The binder, a nanobody, covers a patch of a cupin type-2 domain-containing protein from unclassified Candidatus Rokubacteria. This surface is mostly beta strand with adjoining loops, and it mixes charged side chains with hydrophobic ones.

Target sequence: MHYRGGDLEVMVVEVAAERSLTDPMLQGQSSWHLVLEGQALFEVGGARWELLPDESLRLETATPYTIVNPSPTRLRVLSVVSGPRGVECEGGL

Starting nanobody: EVQLVESGGGLVQTGDSLRLSCAASGSTSGISLAAWFRQAPGKQRELVARVFRSGNTEYADFAKVRFTISRDTAKQTVYLQMSSLRPEDTAVYYCAVLARSREYWGQGTQVTVSS

The predicted pose of the binder on its target:
Amino acid sequence: MHYRGGDLEVMVVEVAAERSLTDPMLQGQSSWHLVLEGQALFEVGGARWELLPDESLRLETATPYTIVNPSPTRLRVLSVVSGPRGVECEGGL
Amino acid sequence: EVQLVESGGGLVQTGDSLRLSCAASGSTSGISLAAWFRQAPGKQRELVARVFRSGNTEYADFAKVRFTISRDTAKQTVYLQMSSLRPEDTAVYYCAVLARSREYWGQGTQVTVSS
Repeated sequence: MHYRGGDLEVMVVEVAAERSLTDPMLQGQSSWHLVLEGQALFEVGGARWELLPDESLRLETATPYTIVNPSPTRLRVLSVVSGPRGVECEGGL
Repeated sequence: EVQLVESGGGLVQTGDSLRLSCAASGSTSGISLAAWFRQAPGKQRELVARVFRSGNTEYADFAKVRFTISRDTAKQTVYLQMSSLRPEDTAVYYCAVLARSREYWGQGTQVTVSS
């Protein structure tokens, strides 16, 4: 699931049990993340934040982050990324 | 209420191997994730490797070939086997665990690789 409008891209990110996902974040981008289901450990530089359902984290600048799912069940996160996008990599319009 | 003690660091030469140990004590039954991080002087701390309760592992790109994370089946000790060490691996290595949504860190162990 995703929505794209203007400088915003909204998506539900699913991280499988005991896996992680890294987003390099492009220059000028920021992001906001809300946990919908499960437990997330966000790794951002040398810092770590644990988020439970209904908790959120704002990342203010183009900072690479990793979402770690330490649990044996799926993790779902609503992610909003704002700012300029890179070169078109897929056939989307 | 988890205590972590790293050991096994030291001064070694380029090409050597070294095994780091992280002994966990206290309320260890709730540990869902263990990891090794490293921090060189003037740099941010960075992930080396992590191991989940199931045994599944993930590695930083620089570690994928040369390093192996593992844990004792008794679940009290986490290891980092390092091979083909290079001067750029010089850093303080830290063990970290996630237990019941709380993160615990060891004091760190110094690894110095000379050329």

All structures and outcomes here come from computation, and none has been checked by experiment. Residues are numbered sequentially along each chain, not by an antibody scheme.

At the start, the nanobody's CDR2 loop meets the target's Glu18, Arg19, Ser20, Glu43, Val68 and Pro70. CDR3 reaches the target's Gln39, Arg48, Glu50 and Pro70, while framework residues Phe37 and Trp105 rest against that same Arg48. Each design mutates the current lead, initially the starting nanobody, and is compared with it.

What happens with L33V/F52L, in CDR1 and CDR2?

Prediction: The design binds far more weakly, with no reliable docking. In the lead, Leu33 only grazes the target's Leu41, Val68 and Pro70, while Phe52 lies against the target's Glu18, Val68 and Pro70. Both replacements are smaller and may leave this patch poorly covered.

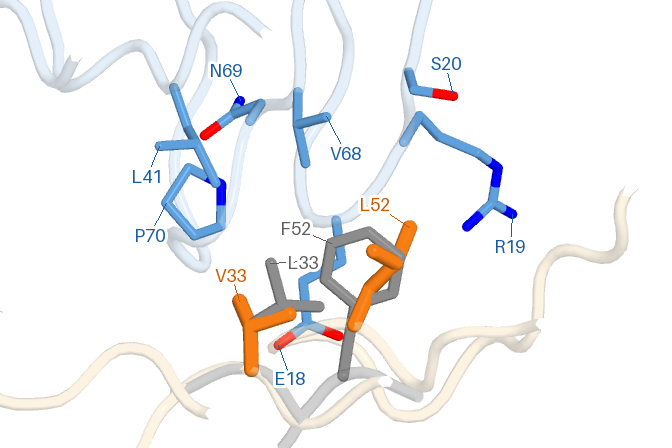
L33V/F52L is overlaid on the lead's pose near target Glu18, Val68 and Pro70, with old side chains gray, new ones orange and target residues blue. Here and below, any dashes link polar atoms that lie close in one sampled model; the text follows the consensus of the predictions, so the two can differ.

How does L33A/L98F, in CDR1 and CDR3, fare?

Prediction: Binding is much weaker, and no dependable complex emerges. Alanine trims a side chain in light contact with the target, and a rigid ring replaces Leu98, which sits against target Pro70. Either could be responsible.

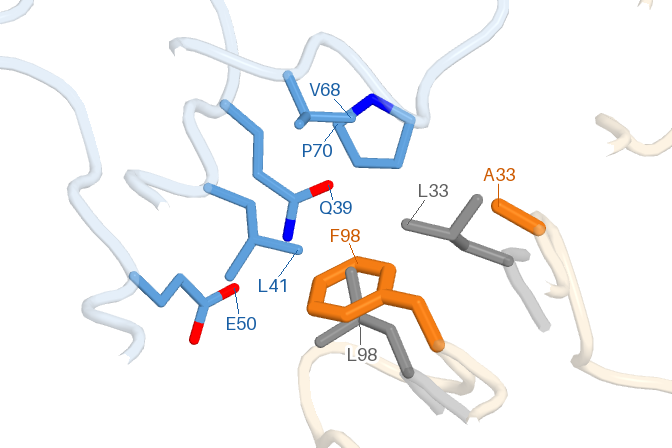
L33A/L98F is shown near target Leu41, Val68 and Pro70.

What does F52W do by itself?

Prediction: This design binds far more weakly and has no trustworthy pose. Tryptophan is still aromatic, but its larger ring system may not fit where Phe52 meets the target's Glu18, Val68 and Pro70.

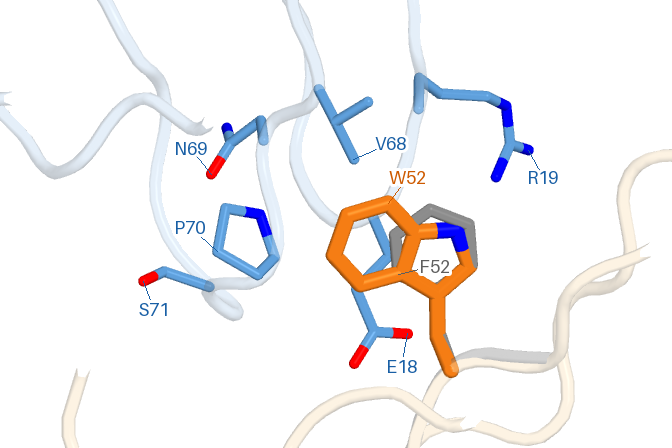
F52W is overlaid on the lead's pose beside target Glu18, Val68 and Pro70.

What about R50N/F52H, both in CDR2?

Prediction: Affinity falls sharply, and the binder's placement is uncertain. In the lead, Arg50 forms a salt bridge with target Glu43, hydrogen-bonds to target Ser20 and leans on target Val68. Asparagine lacks its charge and reach, and histidine is more polar than Phe52, so both may contribute.

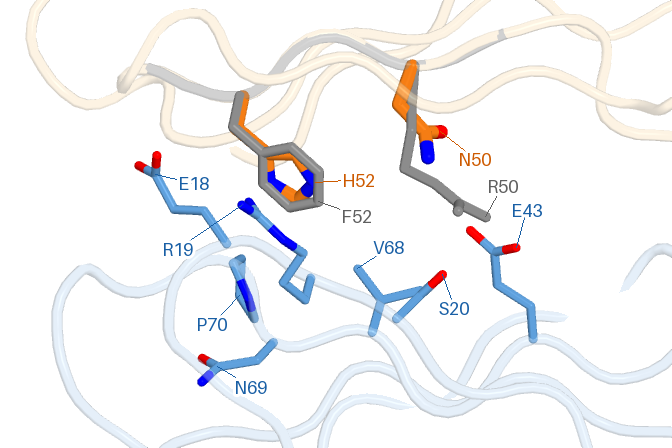
R50N/F52H is overlaid on the lead's pose near target Ser20, Glu43 and Val68.

How does N56H/L98Y, in CDR2 and CDR3, compare?

Prediction: It binds more tightly and becomes the current lead. Where Leu98 packed only on target Pro70, Tyr98 also covers the target's Leu41 and Glu50 and hydrogen-bonds to the latter. A ring with a hydroxyl plausibly suits this partly greasy, partly polar site. His56 trades the asparagine's hydrogen bond to the backbone of target Glu18 for packing on target Arg19, and the binder's Ser54 gains a backbone hydrogen bond to Glu18. The credit cannot be divided between the mutations.

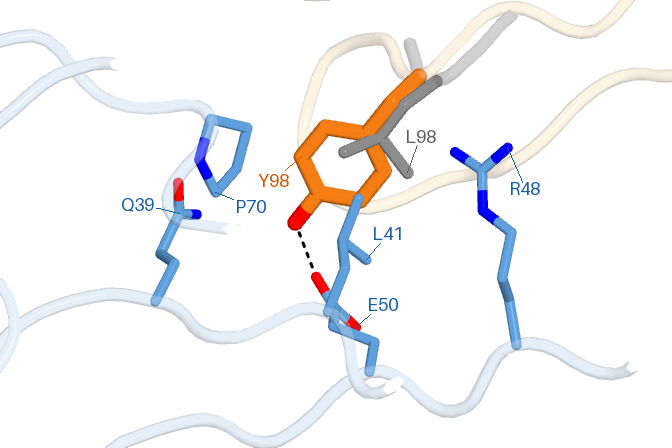
L98Y is shown with target Leu41, Glu50 and Pro70.

What follows from E58Y/S101L, in CDR2 and CDR3?

Prediction: Much weaker binding follows, without a credible docked structure. The lead's Glu58 hydrogen-bonds to the backbone and side chain of target Ser20, and Ser101 hydrogen-bonds to the target's Gln39 and Glu50. Bulkier replacements may crowd either polar site.

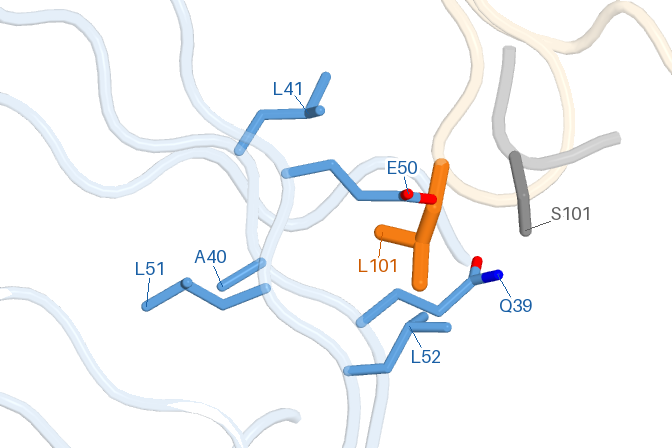
S101L is overlaid on the lead's pose near target Gln39, Glu50 and Leu52.

What is the effect of Y98R/S101P, both in CDR3?

Prediction: The design binds far more weakly and cannot be placed reliably. Arginine removes the ring that covers the target's Leu41, Glu50 and Pro70, and proline may force the loop into a different shape.

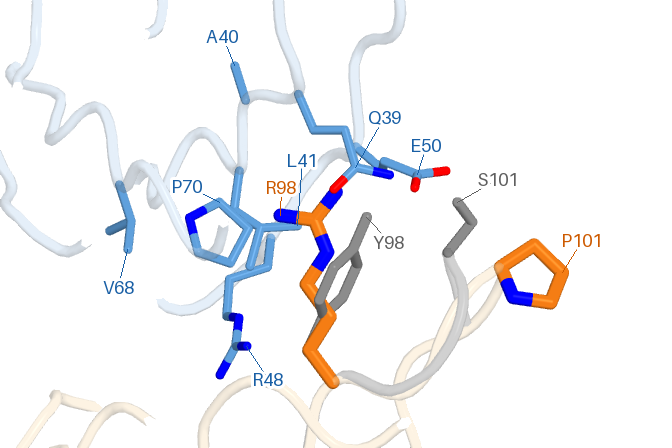
Y98R/S101P is overlaid on the lead's pose near target Leu41, Glu50 and Pro70.

How do the two aspartates of E58D/S101D behave?

Prediction: They weaken binding greatly, leaving no convincing pose. Asp58 keeps the charge but may be too short to reach target Ser20. Asp101 would put a negative charge beside target Glu50, where repulsion is plausible.

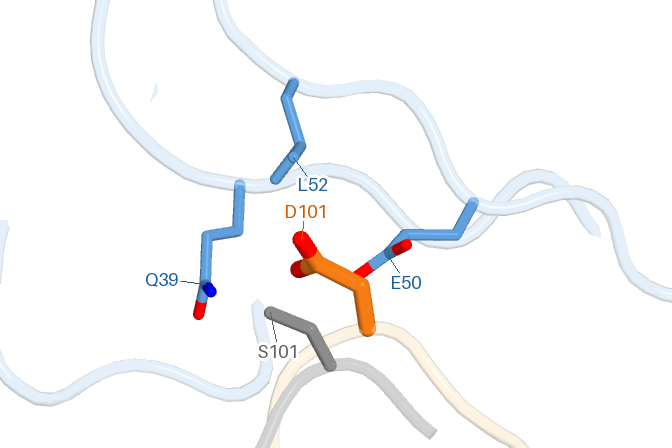
S101D is overlaid on the lead's pose beside target Gln39, Glu50 and Leu52.

What does F52Y/H56R do to the CDR2 interface?

Prediction: Binding becomes far weaker, and the docking is unresolved. Phe52 in the current lead touches the target's Glu18, Arg19, Val68 and Pro70, perhaps leaving little room for a hydroxyl. Arg56 would also bring a positive charge to where histidine lies against target Arg19.

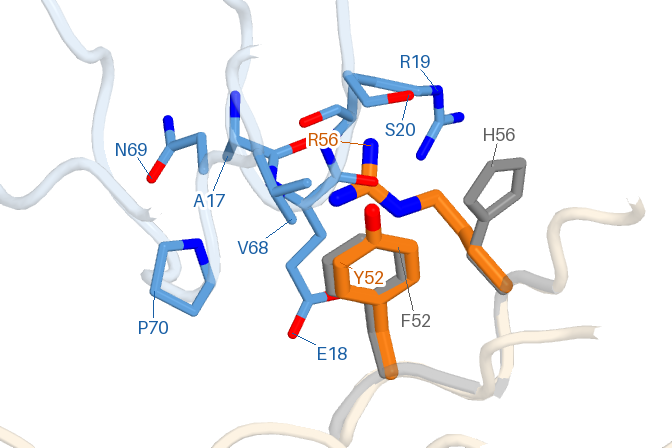
F52Y/H56R is overlaid on the lead's pose near target Glu18, Arg19 and Val68.

What happens with E103N alone, in CDR3?

Prediction: Binding tightens, and this design takes over as the current lead. Glu103 formed a salt bridge with target Arg48, whereas Asn103 hydrogen-bonds to it and keeps the packing. In the framework, Phe37 gains contact with target Glu43 and Arg45 with target Gly46, although the binder's Arg50 now lies near the like-charged Arg48. Removing a negative charge near target Glu50 may help, or the shorter side chain may let the framework settle closer.

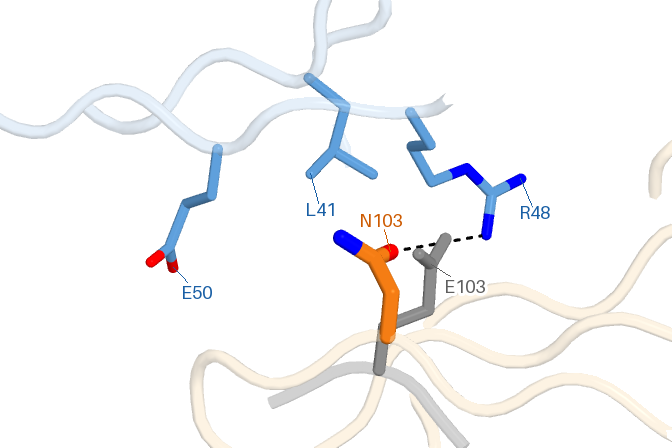
E103N is shown with target Leu41, Arg48 and Glu50.

How does CDR1 respond to S32N/L33Y?

Prediction: The design binds much more weakly, with no well-defined complex. The lead's Ser32 just brushes target Pro70, and Leu33 lightly touches the target's Leu41, Arg48, Val68 and Pro70. Tyrosine may be too large here, though these faint contacts explain little.

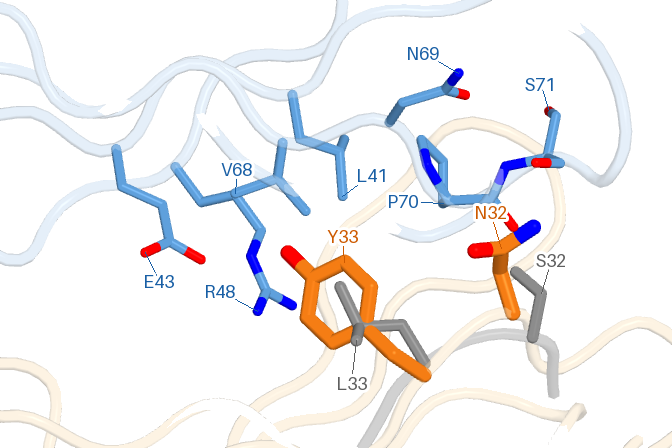
S32N/L33Y is overlaid on the lead's pose near target Leu41, Val68 and Pro70.

What comes of R50K/N103F?

Prediction: Binding is far weaker, and the pose shifts. Lys50 keeps the salt bridge to target Glu43 and the hydrogen bond to target Ser20. It is no longer close to target Arg48, but it also leaves target Val68. Phe103 packs against Arg48 without asparagine's hydrogen bond. The framework loses its contacts with the target's Glu43 and Gly46, suggesting that preserving a salt bridge does not ensure a good fit.

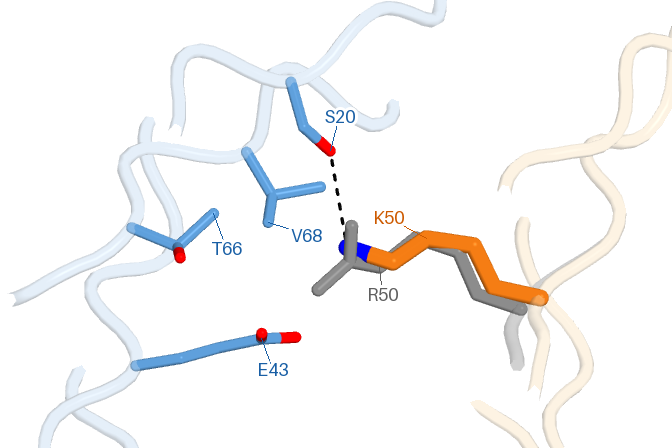
R50K is shown with target Ser20, Glu43 and Val68.

Where does S32D/S101A leave the design?

Prediction: It binds more tightly and is carried forward as the current lead. Asp32 packs against target Pro70, which serine hardly reached. Ala101 gives up serine's hydrogen bond to target Glu50 and only skims the target's Gln39, Glu50 and Leu52. Tyr98 also loses its hydrogen bond to Glu50, but Asn103 gains packing and a backbone hydrogen bond there, and His56 now hydrogen-bonds to target Arg19. A small residue at 101 may let CDR3 reseat itself, though neither mutation is tested alone.

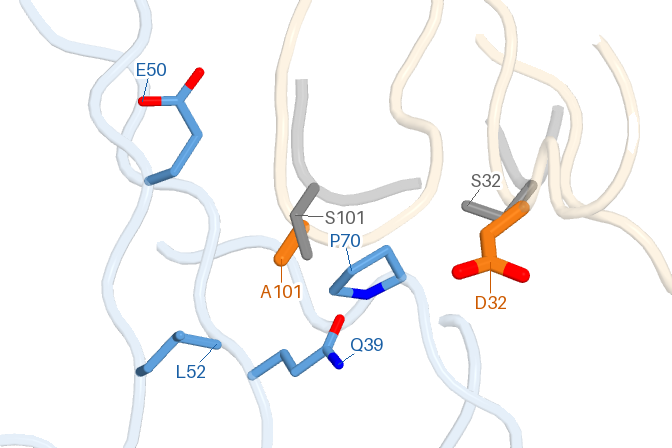
S32D/S101A is shown with target Gln39, Glu50, Leu52 and Pro70.

What results from E58Y/R102N?

Prediction: Affinity drops steeply, and no reliable pose is found. Arg102 in CDR3 makes only slight contact with target Glu50, while Glu58 hydrogen-bonds to target Ser20. Losing the Glu58 bonds seems the likelier cause, but losing Arg102's positive charge could matter too.

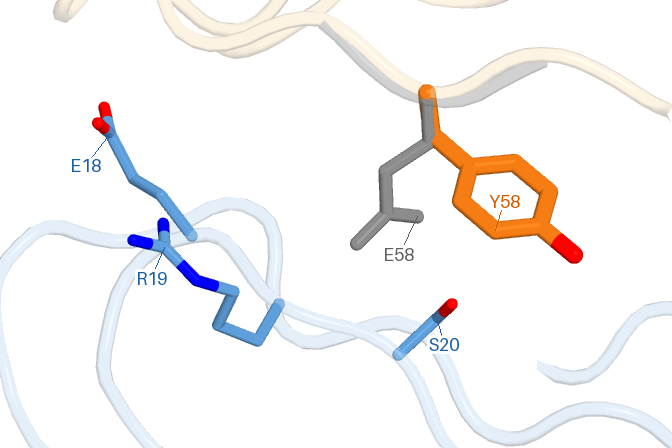
E58Y is overlaid on the lead's pose near target Glu18, Arg19 and Ser20.

What does F52L do on its own?

Prediction: The design binds far more weakly. Leu52 still packs against target Glu18 but loses the ring's contacts with the target's Arg19, Val68 and Pro70. The binder's Arg50 also loses its hydrogen bond to target Ser20. Hydrophobicity alone appears insufficient, and the ring's size and shape probably matter.

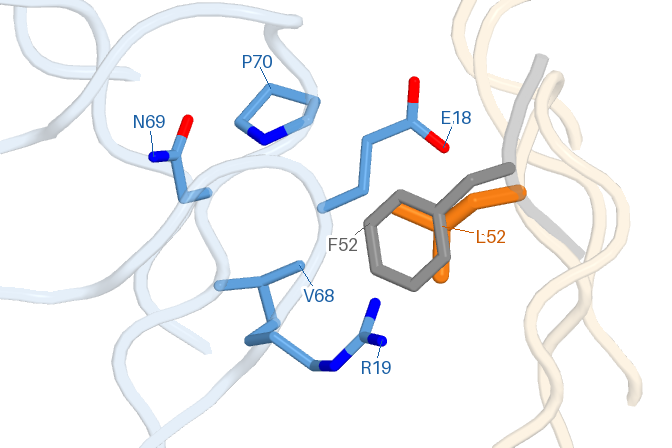
F52L is shown with target Glu18, Arg19, Val68 and Pro70.

How does F52K/E58N fare?

Prediction: Binding is greatly weakened, with no dependable placement. Lysine puts a flexible, charged chain where the ring covers the target's Val68 and Pro70. Asparagine is shorter than Glu58 and may miss target Ser20.

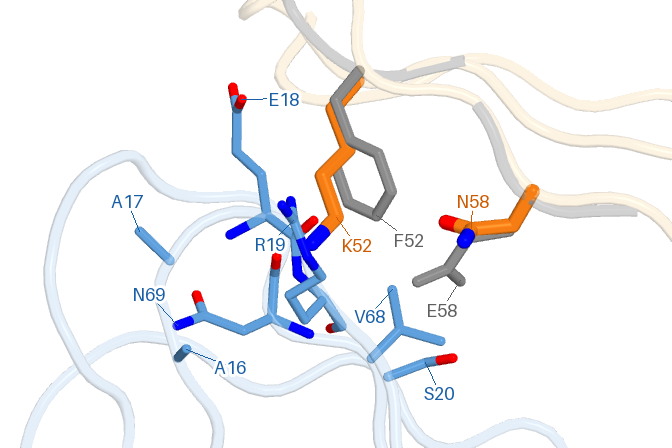
F52K/E58N is overlaid on the lead's pose near target Glu18, Ser20 and Val68.

The best design overall carries S32D/N56H/L98Y/S101A/E103N. It is predicted to bind far more tightly than the starting nanobody, with a confidently modelled interface.

Final nanobody: EVQLVESGGGLVQTGDSLRLSCAASGSTSGIDLAAWFRQAPGKQRELVARVFRSGHTEYADFAKVRFTISRDTAKQTVYLQMSSLRPEDTAVYYCAVYARARNYWGQGTQVTVSS

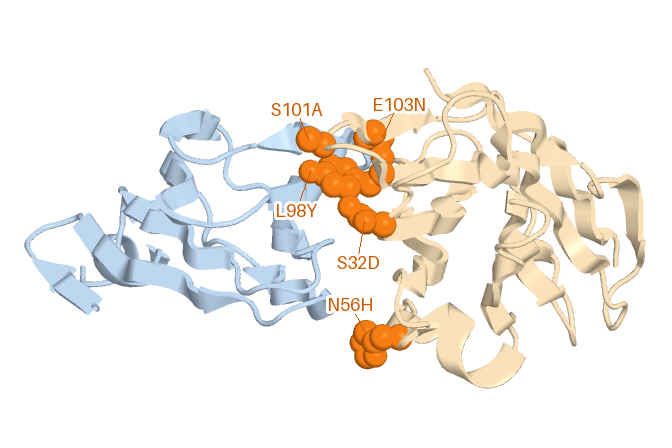
The final complex shows the target in pale blue and the binder in pale orange, with side chains that differ from the start as orange spheres.

The predictions favor a CDR2 that keeps Phe52 over the target's Val68 and Pro70, Arg50 reaching the target's Glu43 and Ser20, and Glu58 hydrogen-bonding to that serine. The evidence is clearest for Phe52, where both tryptophan and leucine alone sharply weaken predicted binding. Positions 50 and 58 change only alongside other mutations.

In CDR3, the predictions favor neutral Asn103 at target Arg48, flanked by the framework's Phe37 and Trp105. With support only from paired mutations, they also favor a small, uncharged residue at 101 and Tyr98 across the target's Leu41, Glu50 and Pro70. In the final model, that tyrosine hydrogen-bonds to target Gln39. Similar paired evidence supports His56 against target Arg19, and Asp32 with the original Leu33 against target Pro70.

The models argue against replacing Phe52 and, less conclusively, against resizing Leu33, shortening Arg50, altering Glu58, or putting bulk, proline or negative charge at 101.